A binder for this site on the single-stranded DNA-binding protein of an Actinomycetota bacterium faced a mixed chemical problem. Greasy side chains on the target's strands lay beside a helix bearing acidic groups, and covering either meant displacing water. Although plausible, the structures and binding effects described here were only computed, never measured.

The target: MADNTITLVGNLTRDPELRFTANGRAVASFGIAVGRRYQVNGEWQEQTSYFNVTAWGDLGENAAASLSKGTRIVVTGRLEQREYTTREGDKRTAIDVIADELGPSPRR

The starting nanobody: QVQLQESGGGLVQAGGSLRLSCAASGNITSSDPMGWYRQAPGKEREFVAGIFLRFTSYADSVKGRFTISRDNAKNTVYLQMNSLKPEDTAVYYCAARLRGREPRYWGQGTQVTVSS

This is the structural model for those sequences.
Amino acid sequence: MADNTITLVGNLTRDPELRFTANGRAVASFGIAVGRRYQVNGEWQEQTSYFNVTAWGDLGENAAASLSKGTRIVVTGRLEQREYTTREGDKRTAIDVIADELGPSPRR
Amino acid sequence: QVQLQESGGGLVQAGGSLRLSCAASGNITSSDPMGWYRQAPGKEREFVAGIFLRFTSYADSVKGRFTISRDNAKNTVYLQMNSLKPEDTAVYYCAARLRGREPRYWGQGTQVTVSS
């Protein structure tokens, strides 16, 4: 069975947060802003999409130690959907990016 | 090699406090993850608290009662344990890991006993 894959290039929206789970495993989280440029009637437009990124273990520790708000990175990984229920009983979904690799993006 | 030495364990009445210390030496630095685990008789070793750079994390059973901190100049990690309960009775182990590497290093443990 093939797993999904995704590659994102963008800038951190905040400094990483790092916590340890009940088993002592590290997990870091941060947001990434991904810009997209396109033309409408010859005019350049820009749209920004925001994704939550989760990095586990050593990758998460290294991300927390080395990345900060505004850092431009390449993320490779997979998407995971999760459901949750709001306080008012509404079911909602969220998409998380689970990172496999993170790297600087020298192309700017 | 990494060496970890715990201290500060002992016997304390319920509701009391203890402060554990873990002095690290060898290749471990203040930029490496460190933490505390505990093992009660007949149970598996469980995570208590961890510290890495500015980040701290706690097991649910100790949140609000225990505080982990680090003295970077002394390369020492502390566990302040307040409002102790008999279920906190265990051998407490200091643990450390070189960032980006395995395996985890362990101290020899210090006994904490909380009497009712």

Numbering runs sequentially along each chain, without an antibody scheme. Mutations were always in the binder, and each variant was built from the best design up to that point, the parent sequence.

## Variant 1: across CDR1 and CDR2

P33R in CDR1 came with G50M and F55T in CDR2. P33 had grazed the target's E61 and G50 its F20, while F55 lay against its P16, E17, L18 and A64. In predicted binding, the variant was severely impaired. No reliable pose emerged, possibly because two small residues grew while a broad aromatic contact disappeared.

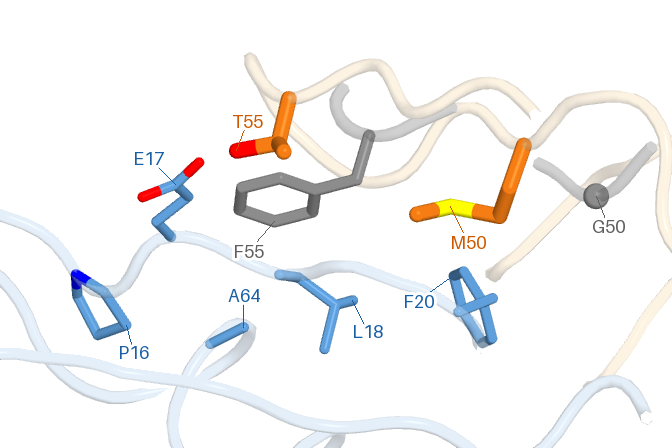
F55T and G50M near target P16, E17, L18, F20 and A64, with old side chains gray, new ones orange and target residues blue. Here and below, any dashes link polar atoms that lie close in one sampled model; the description keeps to bonds found in a majority of the models.

## Variant 2: serine and glycine

S57T altered a CDR2 serine that touched the target's R19 and F20 and hydrogen-bonded to the F20 backbone. G100E replaced a CDR3 glycine skimming the target's D58 and E61. With both introduced, predicted binding declined sharply, and the model could not place the binder with confidence. A glutamate beside two acids may have been repelled.

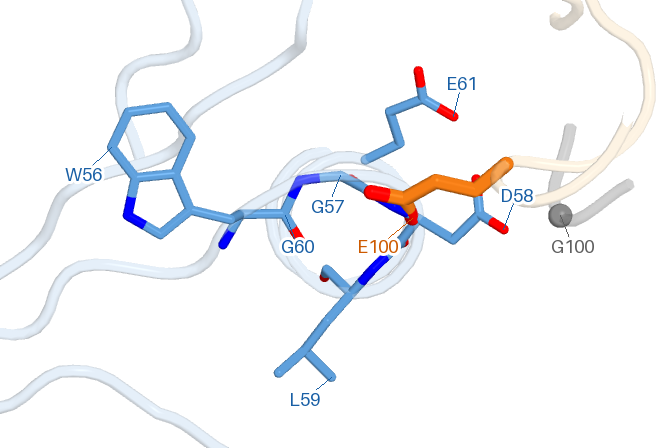
G100E near target D58, E61 and their neighbors, laid onto the earlier design's pose.

## Variant 3: positions 57, 100 and 101

S57G removed that serine's side chain, while G100N and R101Q changed CDR3 residues that brushed the target's D58 and, for G100, its E61. Against the parent sequence, this variant likely won on binding, and all three mutations were kept.

N100 hydrogen-bonded to the target's N62, and Q101 still brushed D58. G57 gave up the serine's hydrogen bond and only grazed the target's F20, against which the binder's F52 also stopped packing. The new polar contact may have helped, but no mutation was tested alone.

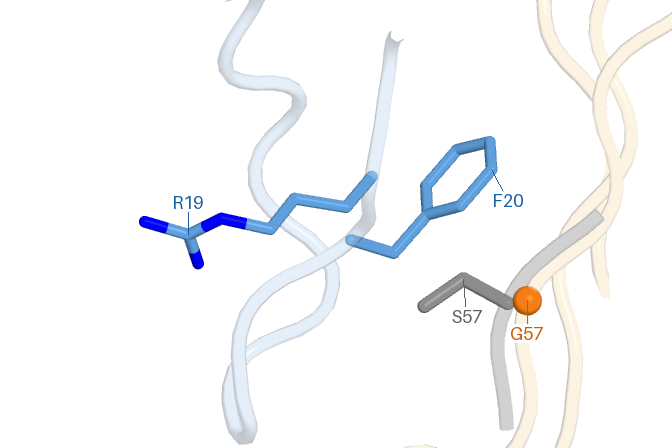
S57G beside target R19 and F20.

## Variant 4: two CDR2 neighbors

I51T and T56N changed residues in only glancing contact with the target's F20. Computationally, this binder bound comparably to the parent sequence, which stayed in place. Both replacements were just as peripheral, suggesting that these side chains contributed little.

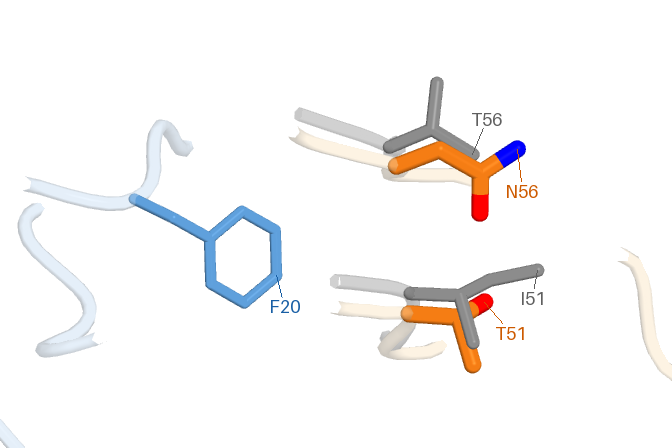
I51T and T56N near target F20.

## Variant 5: proline and phenylalanine

P33I replaced the proline at the edge of the target's E61, and F52G removed a CDR2 ring resting on its L18 and E61. Per the model, the pair probably lowered affinity greatly. No dependable complex was found. Glycine could have left a hollow between the target's strand and helix, although the isoleucine may also have hurt.

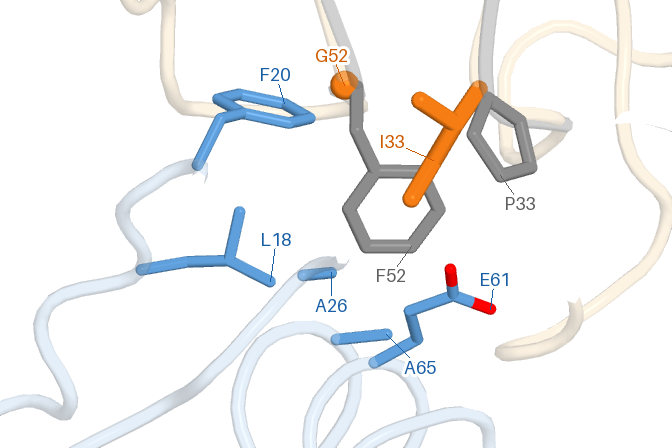
F52G and P33I near target L18, F20, E61 and A65, laid onto the earlier design's pose.

## Variant 6: positions 50, 51 and 99

G50S and I51V altered residues skimming the target's F20, and R99A shortened a CDR3 arginine that by then hydrogen-bonded to its N62. Modelled binding was badly impaired, and the pose was uncertain. Losing a hydrogen-bond donor and a positive charge near the acidic helix was one plausible cause.

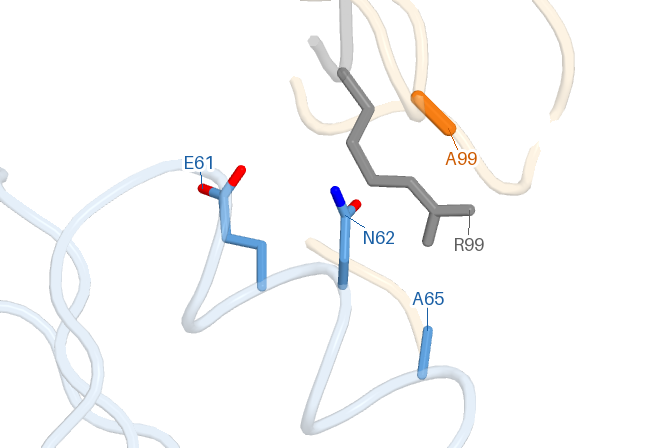
R99A near target E61, N62 and A65.

## Variant 7: a ring and two arginines

F55V shrank the ring covering the target's E17, L18 and A64. In CDR3, R97E reversed a charge that formed salt bridges with the target's D58 and E61, and R104A removed an arginine with no lasting contact. When these entered the parent sequence, computed binding fell steeply, leaving no credible pose. Glutamate presumably turned attraction into repulsion, and valine offered less surface to bury.

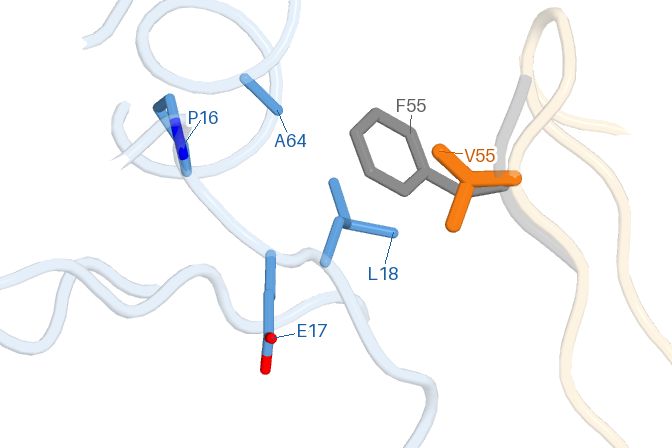
F55V near target P16, E17, L18 and A64, laid onto the earlier design's pose.

## Variant 8: positions 53, 57 and 97

L53G removed a CDR2 leucine touching the target's A65, G57T added a side chain near its F20, and R97Y replaced the partner of its D58 and E61. Against the parent sequence, the trio likely lost on binding by a wide margin. The binder's position was unresolved. Neutral tyrosine could not form salt bridges, which may have compounded the loss of the leucine.

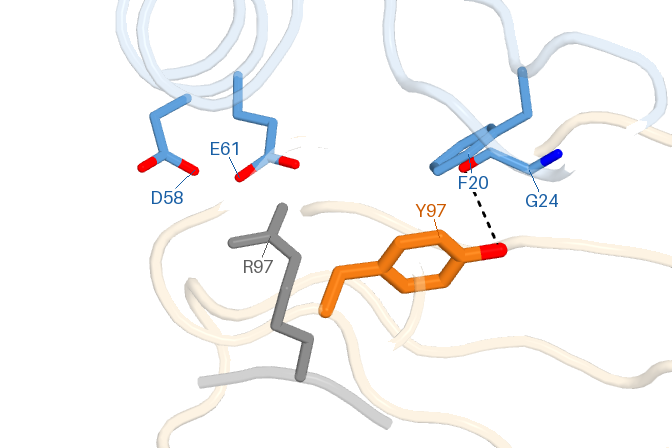
R97Y near target F20, G24, D58 and E61.

## Variant 9: within CDR1

S31R changed a serine with no persistent target contact, and P33N replaced the proline grazing the target's E61. Computationally, this binder compared favorably with the parent sequence and succeeded it.

N33 nestled against E61 and hydrogen-bonded to it, while R31 found no stable partner. An amide can donate a hydrogen bond to a carboxylate, as proline cannot, so N33 was the more evident explanation. R31 might still have added longer-range attraction.

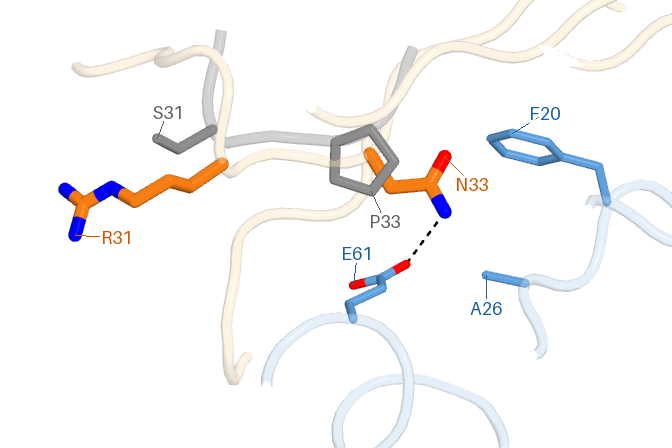
P33N and S31R with target F20, A26 and E61.

## Variant 10: methionine and arginine

F55M exchanged the ring over the target's E17, L18 and A64 for a flexible chain, and L98R changed a CDR3 leucine without a regular target contact. According to the model, affinity probably dropped a long way, and no pose was trustworthy. Greasiness alone may have been insufficient at position 55, or the arginine may have disturbed CDR3.

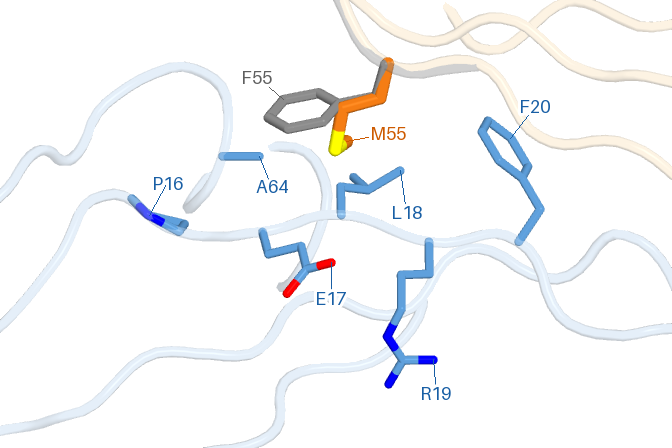
F55M near target P16 through F20 and A64, laid onto the earlier design's pose.

## Variant 11: positions 28, 97 and 100

I28V trimmed a CDR1 residue that made no sustained target contact. R97K swapped the base paired with the target's D58 and E61, and N100G removed the amide bonded to its N62. In predicted binding the variant was improved, and it became the parent sequence.

K97 preserved the salt bridges, the restored G100 hydrogen-bonded through its backbone to D58, and V28 still lacked a partner. The asparagine was evidently dispensable here. Lysine and glycine together may have let CDR3 fit the acidic patch better.

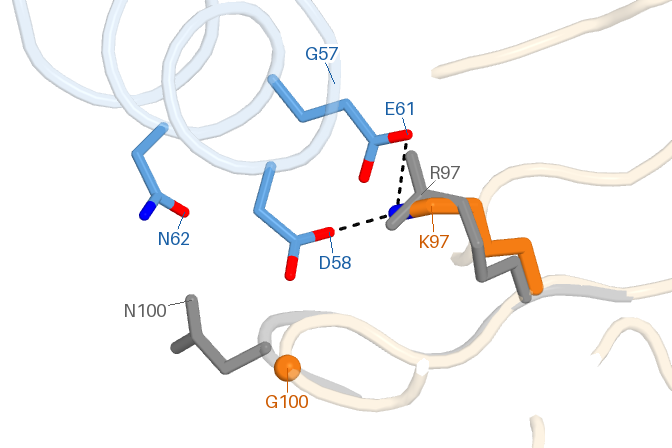
R97K and N100G near target G57, D58, E61 and N62.

## Variant 12: facing the helix

L53W enlarged the residue against the target's A65, K97R restored arginine opposite its D58 and E61, and R99Y replaced the donor to its N62. With these introduced, predicted binding declined heavily.

R97 kept the salt bridges and bonded to N62, Y99 lay along the target's N62, A65 and S66, and W53 merely brushed its A64. The binder's R31 and F52 gained helix contacts, while its F47 left the target's A22. The contacts did not readily explain so large a loss, though arginine's earlier service at 97 pointed toward the two aromatics.

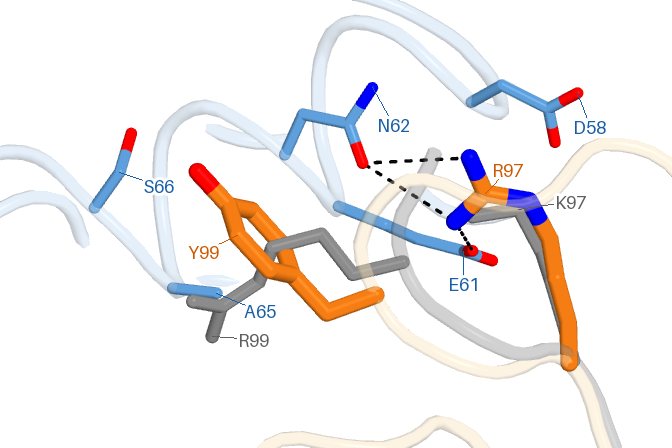
K97R and R99Y near target D58, E61, N62, A65 and S66, with the old binder laid onto the new pose.

## Variant 13: lysine and histidine

G50K lengthened the residue skimming the target's F20, and R104H replaced an arginine that had come to hydrogen-bond with the backbone of its G24. Against the parent sequence, the pair likely lost badly on binding.

K50 pressed against F20 and took over the G24 bond, H104 held no lasting contact, and the binder's framework residue F47 no longer lay against F20. The lysine may have displaced a more valuable contact between aromatic rings.

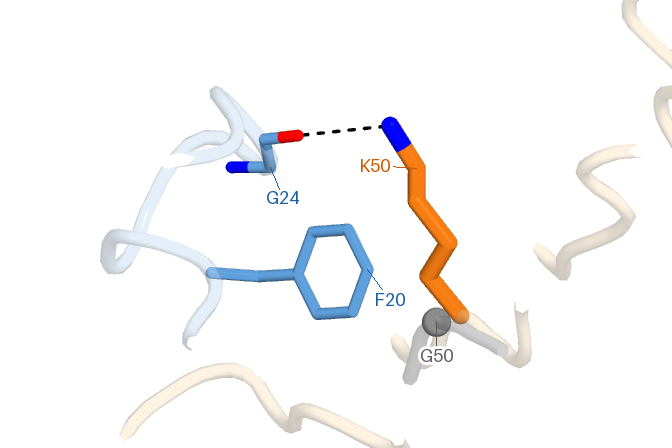
G50K beside target F20 and G24.

## Variant 14: within CDR2

G50S, F52L and L53S changed residues that respectively grazed the target's F20, covered its L18 and E61, and touched its A65. Computationally, this binder compared unfavorably with the parent sequence.

L52 kept the ring's partners and reached A65, but S53 lost steady contact. S50 met F20 while the binder's F47 parted from it, again hinting at competition for space. The binder's R99 also lost its bond to the target's N62.

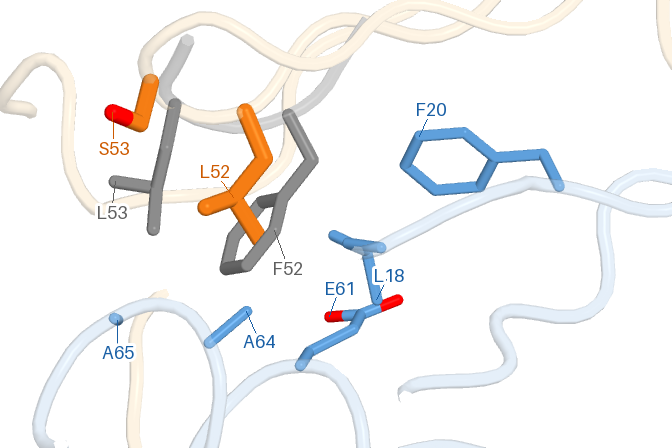
F52L and L53S near target L18, F20, E61, A64 and A65.

## Variant 15: both CDR2 phenylalanines

F52V and F55Q replaced the rings flanking the target's L18, which also touched its E61 and E17 respectively. G57L added bulk near its F20. Per the model, these changes probably cut affinity drastically. No convincing pose remained, perhaps because L18 lost hydrophobic cover from both rings at once.

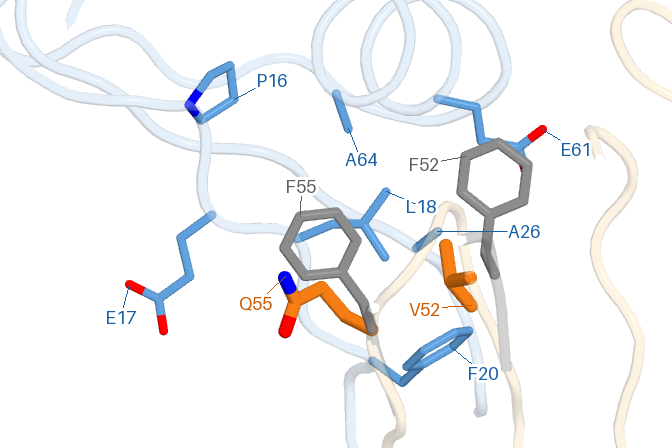
F52V and F55Q near target E17, L18, F20 and E61, laid onto the earlier design's pose.

## Variant 16: tyrosine and isoleucine

N33Y replaced the amide bonded to the target's E61, and F55I replaced the ring over its E17 and L18. Predicted binding was deeply impaired, with no well-defined complex. Tyrosine may have been too large for the asparagine's place, and branched isoleucine may have been a poor substitute for a flat ring.

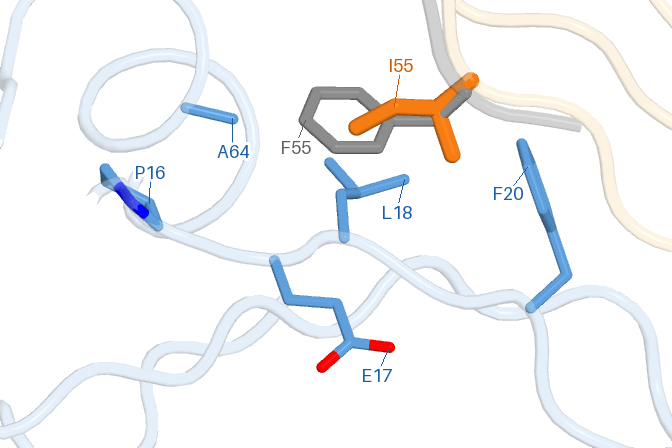
F55I near target P16, E17, L18, F20 and A64, laid onto the earlier design's pose.

## Variant 17: positions 57 and 99

G57Y put a ring where glycine skimmed the target's F20, and R99H replaced the arginine bonded to its N62. When both were introduced, expected binding fell markedly and the pose became doubtful. Tyrosine could have crowded the strand, while histidine lacked arginine's reach and dependable charge.

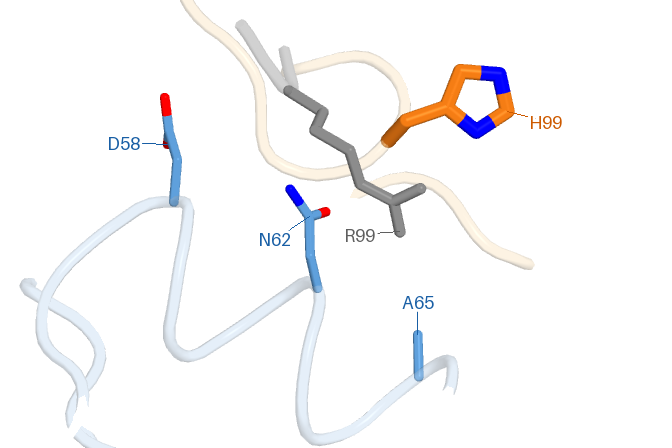
R99H near target D58, N62 and A65.

## Variant 18: three aliphatic side chains

G50V sat beside the target's F20, F55L replaced the ring on its E17 and L18, and K97V removed the partner of its D58 and E61. Against the parent sequence, this variant likely lost heavily on binding. The model settled on no arrangement, plausibly in part because valine left those acids without their countercharge.

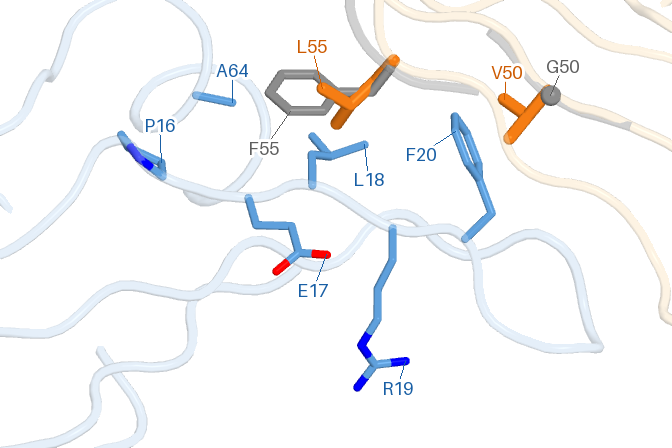
F55L and G50V near target P16 through F20 and A64, laid onto the earlier design's pose.

## The resulting design

Variant 11 was the best overall, with a confidently modelled interface and far better predicted binding than the start. It carried I28V, S31R, P33N, S57G, R97K and R101Q.

Its sequence: QVQLQESGGGLVQAGGSLRLSCAASGNVTSRDNMGWYRQAPGKEREFVAGIFLRFTGYADSVKGRFTISRDNAKNTVYLQMNSLKPEDTAVYYCAAKLRGQEPRYWGQGTQVTVSS

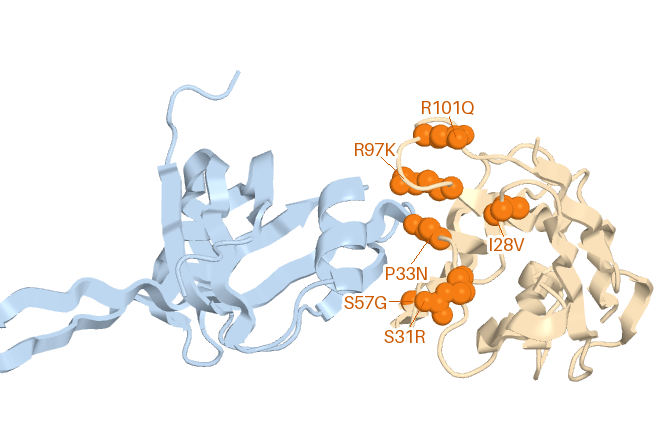
The final complex, with the target pale blue, the binder pale orange and side chains that differ from the start as orange spheres.

## What the target wanted

On the nonpolar surface, the predictions favored aromatic cover: the binder's F47 over target F20 and the A22–G24 loop, F52 over L18 and E61, and F55 over E17 and L18. Leucine at binder position 53 suited the target's A65.

Around the acidic helix, they favored positive charge and hydrogen-bond donors. The binder's K97 bridged target D58 and E61, N33 bonded to E61, R99 to N62, and the G100 backbone to D58. Its R104 reached the target's G24 backbone.

Since mutations always came in groups, the cautions applied to patterns more than to single changes. The predictions disfavored replacing F52, L53, F55 or R99, putting a bulky residue at 33, and losing the positive charge at 97 or adding an acid nearby. They also argued against enlarging the binder's glycines at 50 and 57, where leaving room for the target's F20 appeared to matter more than adding contact.